Scientist: The target is a type VI secretion protein from Saezia sanguinis, possibly just one domain of it: MINTRLIPIALACLFASHAFADDHAIMQRGYSPAESFRNFTLSQCVANGFQQHADIQKDAQIAAGGYLEIGHYPIEAYEEAVTLSKQFLAREYRTMAGQSLTLMKCIDLYHSDELTALVEKYEYALAHPDQEHGSN

The starting nanobody, numbered sequentially along its chain, is: QVQLQESGGGLVQAGGSLRLSCAASGSTFTILAAGWYRQAPGKEREFVAAIKGSSRTRYADSVKGRFTISRDNAKNTVYLQMNSLKPEDTAVYYCAVFSTGDGFELYWGQGTQVTVSS

Predicted complex (target, then binder):
Amino acid sequence: MINTRLIPIALACLFASHAFADDHAIMQRGYSPAESFRNFTLSQCVANGFQQHADIQKDAQIAAGGYLEIGHYPIEAYEEAVTLSKQFLAREYRTMAGQSLTLMKCIDLYHSDELTALVEKYEYALAHPDQEHGSN
Amino acid sequence: QVQLQESGGGLVQAGGSLRLSCAASGSTFTILAAGWYRQAPGKEREFVAAIKGSSRTRYADSVKGRFTISRDNAKNTVYLQMNSLKPEDTAVYYCAVFSTGDGFELYWGQGTQVTVSS
């Protein structure tokens, strides 16, 4: 009989290389629909705001992708979140010239009334699925 | 930048079937979610179907049980299998893809006409 330990090890290496970041860390956190949507919004804000920093951008993209994958809101919710984050990233903050304060803008977005309004809109849509005409 | 090309639309009699395809191309990207939307003349664009990740699907009530969304990650292609077509399904069908492309963006195809005759 051929050594069966070699076959399992090879398969595990292949699966680990393809799935190690997005299957276990995100899926096991138990976030509500609203929490995963806020986490997506924060993560993609960081990814979009730090595009000149490839390591940060990539890490944030992977996180945002994971939160979207476990999320419950329709695709249009995530589009609205990205649009809102672009608006926050475009804001001028009061601090010294030349400072972007990108992270602070994303944290302010996370706690914003605007994001809460999106959450409330799509929580309503989730509870009333036969009114999909109102969710674009 | 991601570019989308829909195909598979056309004229079909009521009760018939069509399969729409949406092929995504461009530089390096990952499709996070995809969907199909439709717009009949004089009406707002409406949701038809969506898929998140590999298999988490959602359907408008008007198409549930008749339409099936799927994806093939190797081909970067999203499909809509439309069975038991009705004249009410007549519309331009748009593919939408949410992707990491050059940042997080929702990309839209140009649309493909589906016409269901009675």
């Amino acid at each position: 009989m051929i050594n069966t330990r070699l076959i399992p090890i090879a398969l595990a290496c292949l699966f680990a290389s393809h799935a190690f970041a997005d299957d276990h860390a995100i899926m096991q956190r138990g976030y509500s629909p609203a929490e995963s949507f806020r986490n997506f919004t924060l993560s993609q804000c960081v990814a979009n705001g730090f595009q000149q920093h490839a390591d940060i951008q990539k890490d944030a993209q992977i996180a945002a992708g994971g939160y979207l994958e476990i999320g419950h809101y329709p695709i249009e919710a995530y589009e609205e979140a990205v649009t809102l984050s672009k608006q926050f990233l475009a804001r001028e903050y009061r601090t010294m010239a030349g400072q972007s304060l990108t992270l602070m803008k994303c944290i302010d977005l996370y706690h914003s009334d605007e994001l809460t309004a999106l959450v409330e809109k799509y929580e309503y849509a989730l509870a009333h699925p036969d009114q999909e005409h109102g969710s674009n | 930048q991601v570019q989308l090309q829909e195909s598979g639309g056309g004229l079909v009699q009521a009760g018939g079937s069509l399969r729409l395809s949406c092929a995504a191309s461009g530089s390096t990207f990952t499709i996070l979610a995809a969907g199909w939307y439709r717009q009949a003349p004089g009406k707002e664009r409406e949701f038809v179907a969506a898929i998140k990740g590999s298999s988490r699907t959602r359907y408008a009530d008007s198409v549930k049980g008749r339409f099936t969304i799927s994806r093939d990650n190797a081909k970067n292609t999203v499909y809509l299998q439309m069975n038991s077509l009705k004249p009410e399904d007549t519309a331009v069908y748009y593919c939408a893809v949410f992707s990491t492309g050059d940042g997080f963006e929702l990309y839209w195809g140009q649309g493909t006409q589906v016409t269901v005759s009675s």

Colleague: All the structures and effects here come from computation, not from experiment.

Scientist: What does G35F do in the binder's CDR1?

Colleague: Predicted binding is essentially unchanged. The glycine only grazes target I75, whereas the phenylalanine rests against it. The binder shifts, though: its Y37 reaches I75 and its CDR3 gains contacts with target Q61, while its L32 leaves target L68 and its A33 leaves I75. The gains and losses seem to cancel, and the swap is not kept.

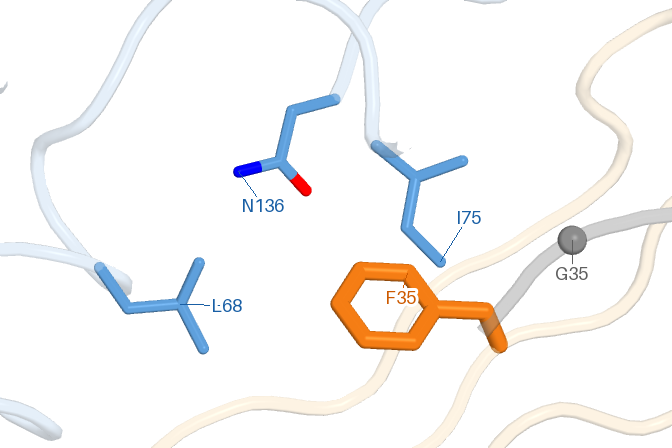
G35F near target L68, I75 and N136, with the old side chain in gray, the new one in orange and the target's residues in blue. In every panel, a dashed line is a polar contact in that particular model; a bond that most other predictions lack is treated as absent in the text.

Scientist: And R56D, reversing a charge in CDR2?

Colleague: Predicted affinity stays about level. The arginine hydrogen-bonds to the backbone of target E69, I70 and G71, while the shorter aspartate hardly reaches G71. Binder R58 picks up a bond to the backbone of target H72, which may compensate. The parent sequence keeps R56.

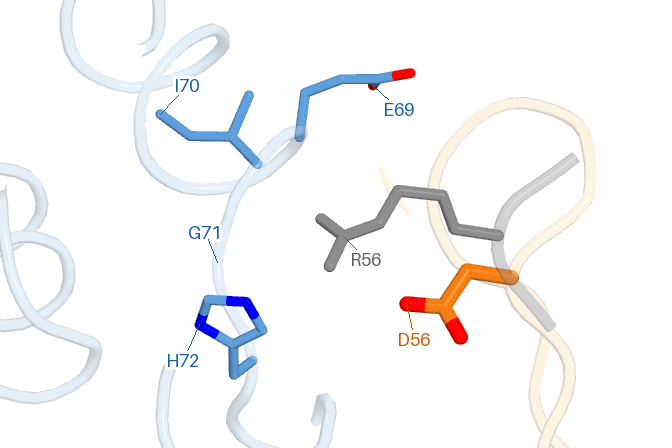
R56D beside target E69, I70, G71 and H72.

Scientist: What about L32Q in CDR1?

Colleague: The design is predicted to bind about as well as the parent sequence. The leucine lies against target G65 and L68, and the polar glutamine only brushes them. Binder F104 now covers both, perhaps making up for the lost nonpolar contact. L32 stays.

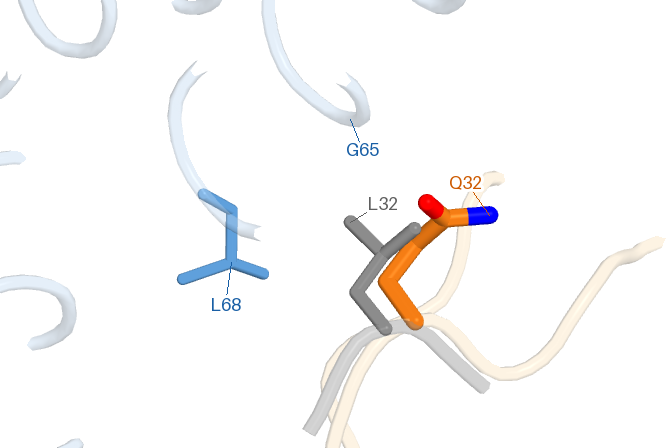
L32Q next to target G65 and L68.

Scientist: How does R58K fare in CDR2?

Colleague: Predicted affinity is higher. The arginine just skims target P74, and the lysine, also positive, has no consistent partner in this design, so the contacts don't explain the gain. K58 enters the parent sequence.

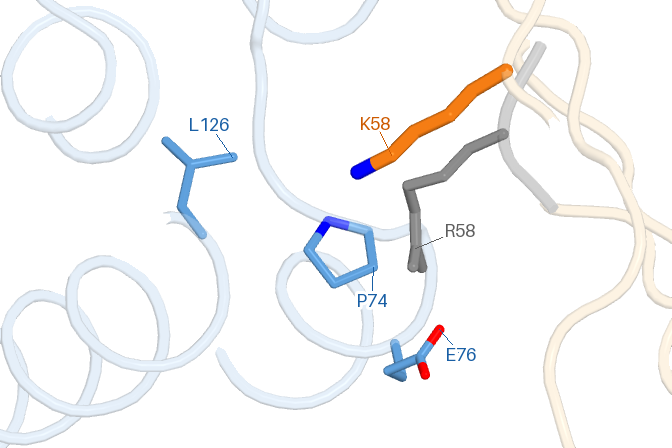
R58K with target P74, E76 and L126.

Scientist: What happens with G35M/A50P/R56E/F104T?

Colleague: It is predicted to bind far worse, and no reliable binding arrangement emerges. In the parent sequence, binder G35 and A50 sit at the edge of target I75, R56 bonds to the target backbone from E69 to G71, and F104 in CDR3 nestles among target F40, Q44, Q61, A64 and V82. Threonine is probably too small for that space, and proline could disturb the binder's strand, but no single swap can be blamed. All are dropped.

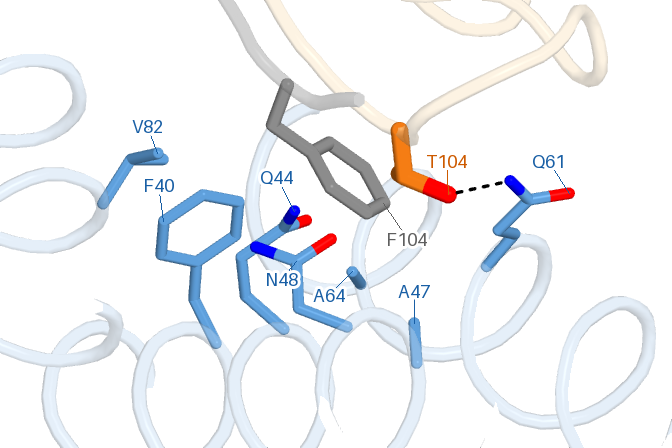
The F104T swap among target F40, Q44, Q61, A64 and V82.

Scientist: And G53N/F98R/G103S/L106F?

Colleague: Predicted binding is sharply reduced, with no dependable placement on the target. Both binder glycines make only glancing contact beforehand. In CDR3, however, F98 sits against target F40, L68, Y78 and V82, and L106 against target I75 and E79. Putting a charged arginine into the hydrophobic surroundings of F98 is a plausible cause, though the other swaps may contribute. The parent sequence stands.

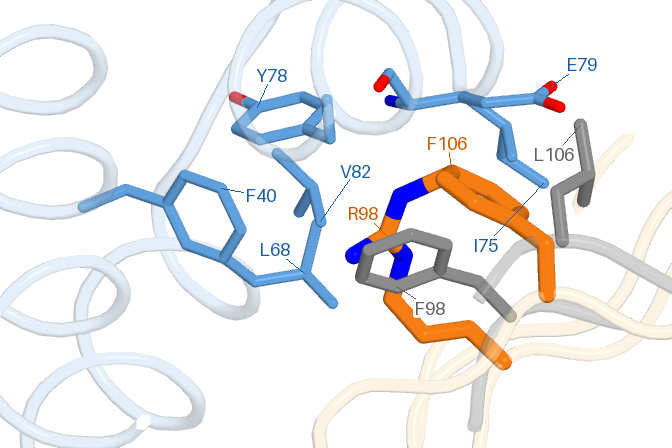
F98R and L106F facing target F40, L68, I75, Y78, E79 and V82.

Scientist: What does G53R do alone in CDR2?

Colleague: Predicted affinity increases. The glycine scarcely meets target E69, whereas the arginine hydrogen-bonds to it through its own backbone. Binder K52 also rearranges, bonding to the backbone of target L68 and E69 and releasing that of Y73. Since the new bond at 53 uses the main chain, I infer a better-seated loop rather than charge pairing. R53 is carried forward.

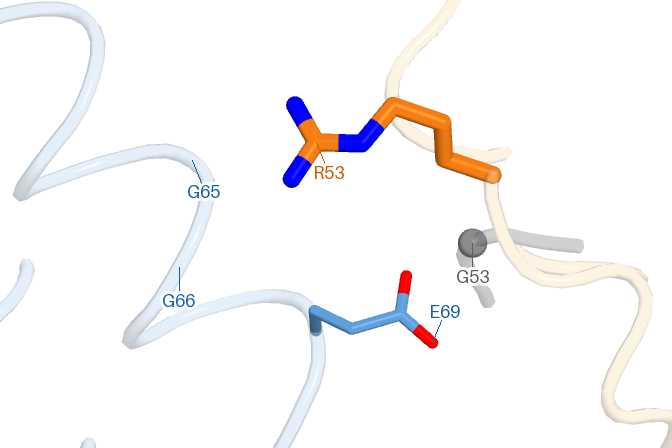
G53R near target G65, G66 and E69.

Scientist: How about G35S/S54T/R56L/F98V?

Colleague: Predicted affinity is much lower, and the complex cannot be modelled with confidence. Binder G35 is peripheral, but in the parent sequence S54 hydrogen-bonds to target E69 and R56 forms a salt bridge with it. Leucine cannot make that bridge, and valine would fill less of the hydrophobic site that F98 occupies. Either might matter, but their effects can't be separated. None of the swaps is kept.

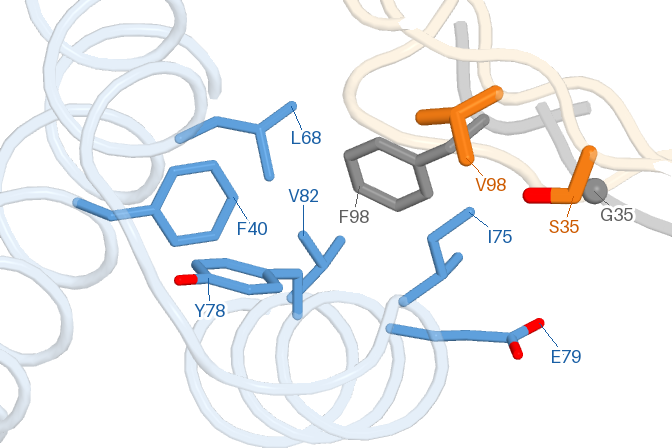
F98V and G35S with target F40, L68, I75, Y78, E79 and V82.

Scientist: What comes of A33F in CDR1?

Colleague: The swap is predicted to strengthen binding. Both residues contact I75 on a target helix, but the ring offers more nonpolar surface to that hydrophobic side chain. This apparently outweighs losing the hydrogen bond from binder Y37 to target E76. F33 joins the parent sequence.

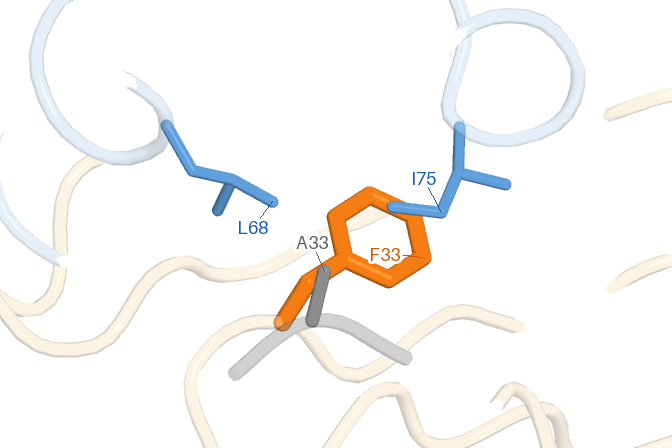
A33F against target L68 and I75.

Scientist: And K52D in CDR2?

Colleague: That design is predicted to bind much worse. The lysine lies along target E69 and donates hydrogen bonds to the backbone of L68, E69 and G71, where a helix gives way to a loop. Exposed carbonyls at a helix end suit a positive amine, and aspartate can't serve them that way. It touches target I70 instead, the binder shifts, and its R53 and S54 lose their bonds to E69. A new salt bridge from binder E105 to target K86 doesn't rescue it, so K52 stays.

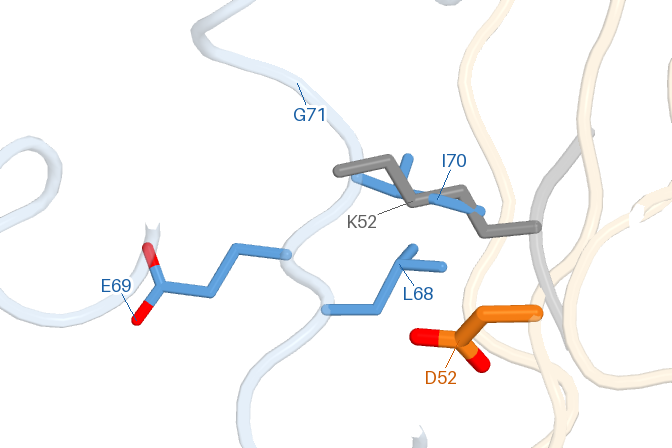
K52D beside target L68, E69, I70 and G71.

Scientist: What does R53L do?

Colleague: Predicted binding is about the same. Leucine keeps the main-chain hydrogen bond to target E69, which suggests that the earlier gain at this position doesn't depend on a positive charge. The parent sequence retains R53.

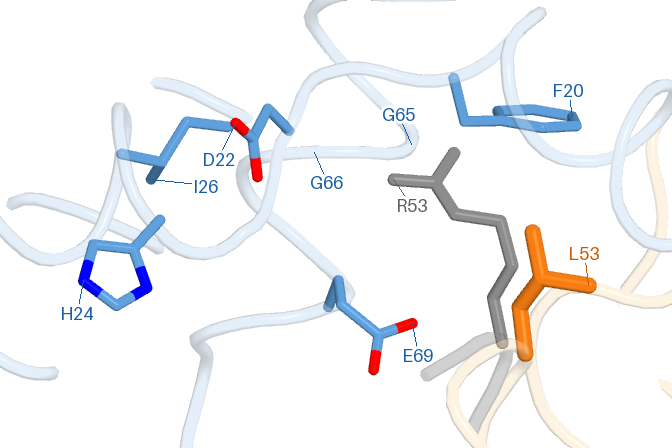
R53L near target D22, H24, G65, G66 and E69.

Scientist: How does I31L/S99V/T100L/E105A fare?

Colleague: Predicted binding is improved. Binder positions 31 in CDR1 and 99 and 105 in CDR3 make no lasting target contact before or after, while threonine and leucine at 100 both lean on target Q61. Binder L32 even loses its contact with target G65, and R53 its bond to E69. The contacts leave the gain unexplained, and no one swap can take the credit. All four go into the parent sequence.

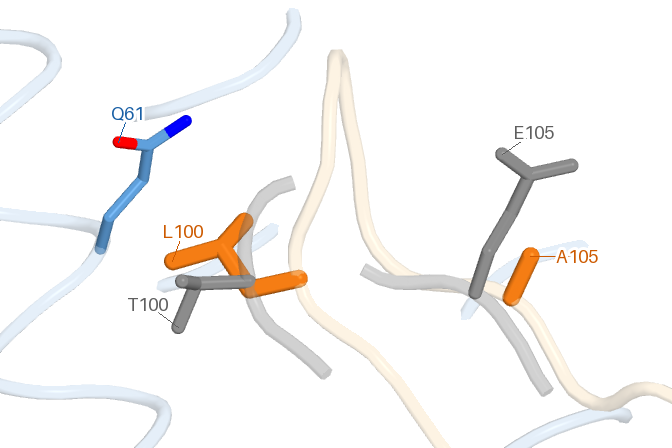
T100L and E105A, with target Q61.

Scientist: What about F104W in CDR3?

Colleague: Predicted affinity decreases. Tryptophan keeps the phenylalanine's contacts with target F40, Q44, Q61 and A64 and adds V82, while binder R53 gains a salt bridge to target D23. The larger ring may fit less comfortably, but the contacts themselves show no cause. F104 remains.

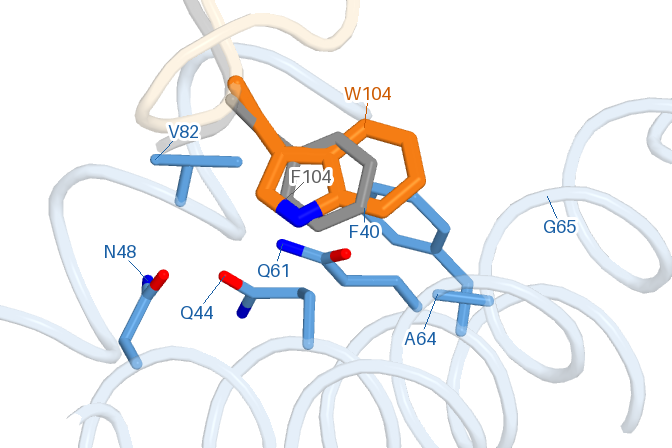
F104W among target F40, Q44, Q61, A64 and V82.

Scientist: And F33Y/K52R/S54G/F104E?

Colleague: Together they are predicted to weaken binding greatly. Binder Y33 still meets target I75 but no longer N136. R52 keeps the bond to the backbone of target L68 but not those to E69 and G71, and G54 lacks the serine hydroxyl that bonds to E69. E104 has no stable contact where the phenylalanine ring sat, and the binder shifts. Both CDR2 and CDR3 lose contacts, so the cost may be shared. The parent sequence is unaltered.

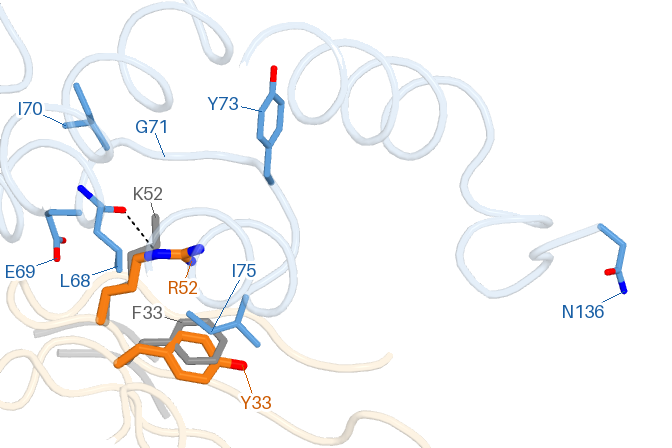
K52R and F33Y near target L68, E69, G71, I75 and N136.

Scientist: What happens with S54N/F98H/D102S/G103K?

Colleague: Predicted affinity is far lower, with no trustworthy model of the complex. Binder D102 and G103 have little or no target contact to lose. S54, however, bonds to target E69, and F98 rests on target F40, L68, I75 and Y78. The more polar histidine may suit that patch poorly, although its effect isn't isolated. These swaps are discarded too.

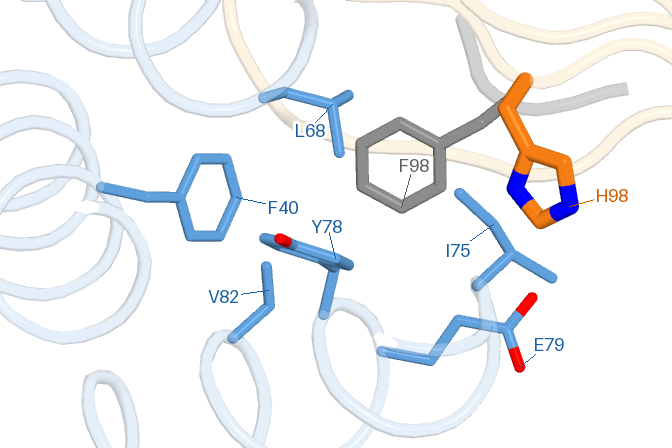
F98H facing target F40, L68, I75, Y78, E79 and V82.

Scientist: Which design is best overall?

Colleague: The one carrying I31L/A33F/G53R/R58K/S99V/T100L/E105A. It is predicted to bind far better than the starting nanobody, with a confidently modelled interface: QVQLQESGGGLVQAGGSLRLSCAASGSTFTLLFAGWYRQAPGKEREFVAAIKRSSRTKYADSVKGRFTISRDNAKNTVYLQMNSLKPEDTAVYYCAVFVLGDGFALYWGQGTQVTVSS

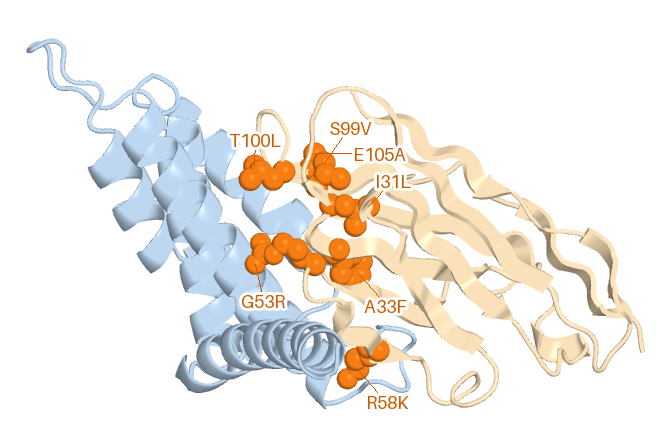
The whole final complex, with the target in pale blue, the binder in pale orange and the side chains that differ from the start as orange spheres.

Scientist: So what does this target want from a binder?

Colleague: The predictions favor hydrophobic side chains against its helices. Binder F98 covers target F40, L68, I75 and Y78, and F104 fits among F40, Q44, Q61 and A64. Binder F33 and L106 both rest on target I75, with phenylalanine preferred to alanine at 33.

They also favor hydrogen-bond donors around target E69. Binder K52 holds the backbone of L68, E69 and G71, and S54 bonds to E69. Binder R56 ends up forming salt bridges with target D23 and E69, though it was replaceable in the starting design. Position 53 accepts arginine or leucine, and 32 tolerates glutamine. At the rim, binder K58 bonds to target S135 in the final model, and framework E44 and F47 touch target E132 and G134.

The clearest things to avoid are aspartate at binder position 52 and tryptophan at 104. Replacing F98, or putting a small or charged residue at 104, also looks risky, since every such design is predicted to bind far worse, although each carries other swaps as well.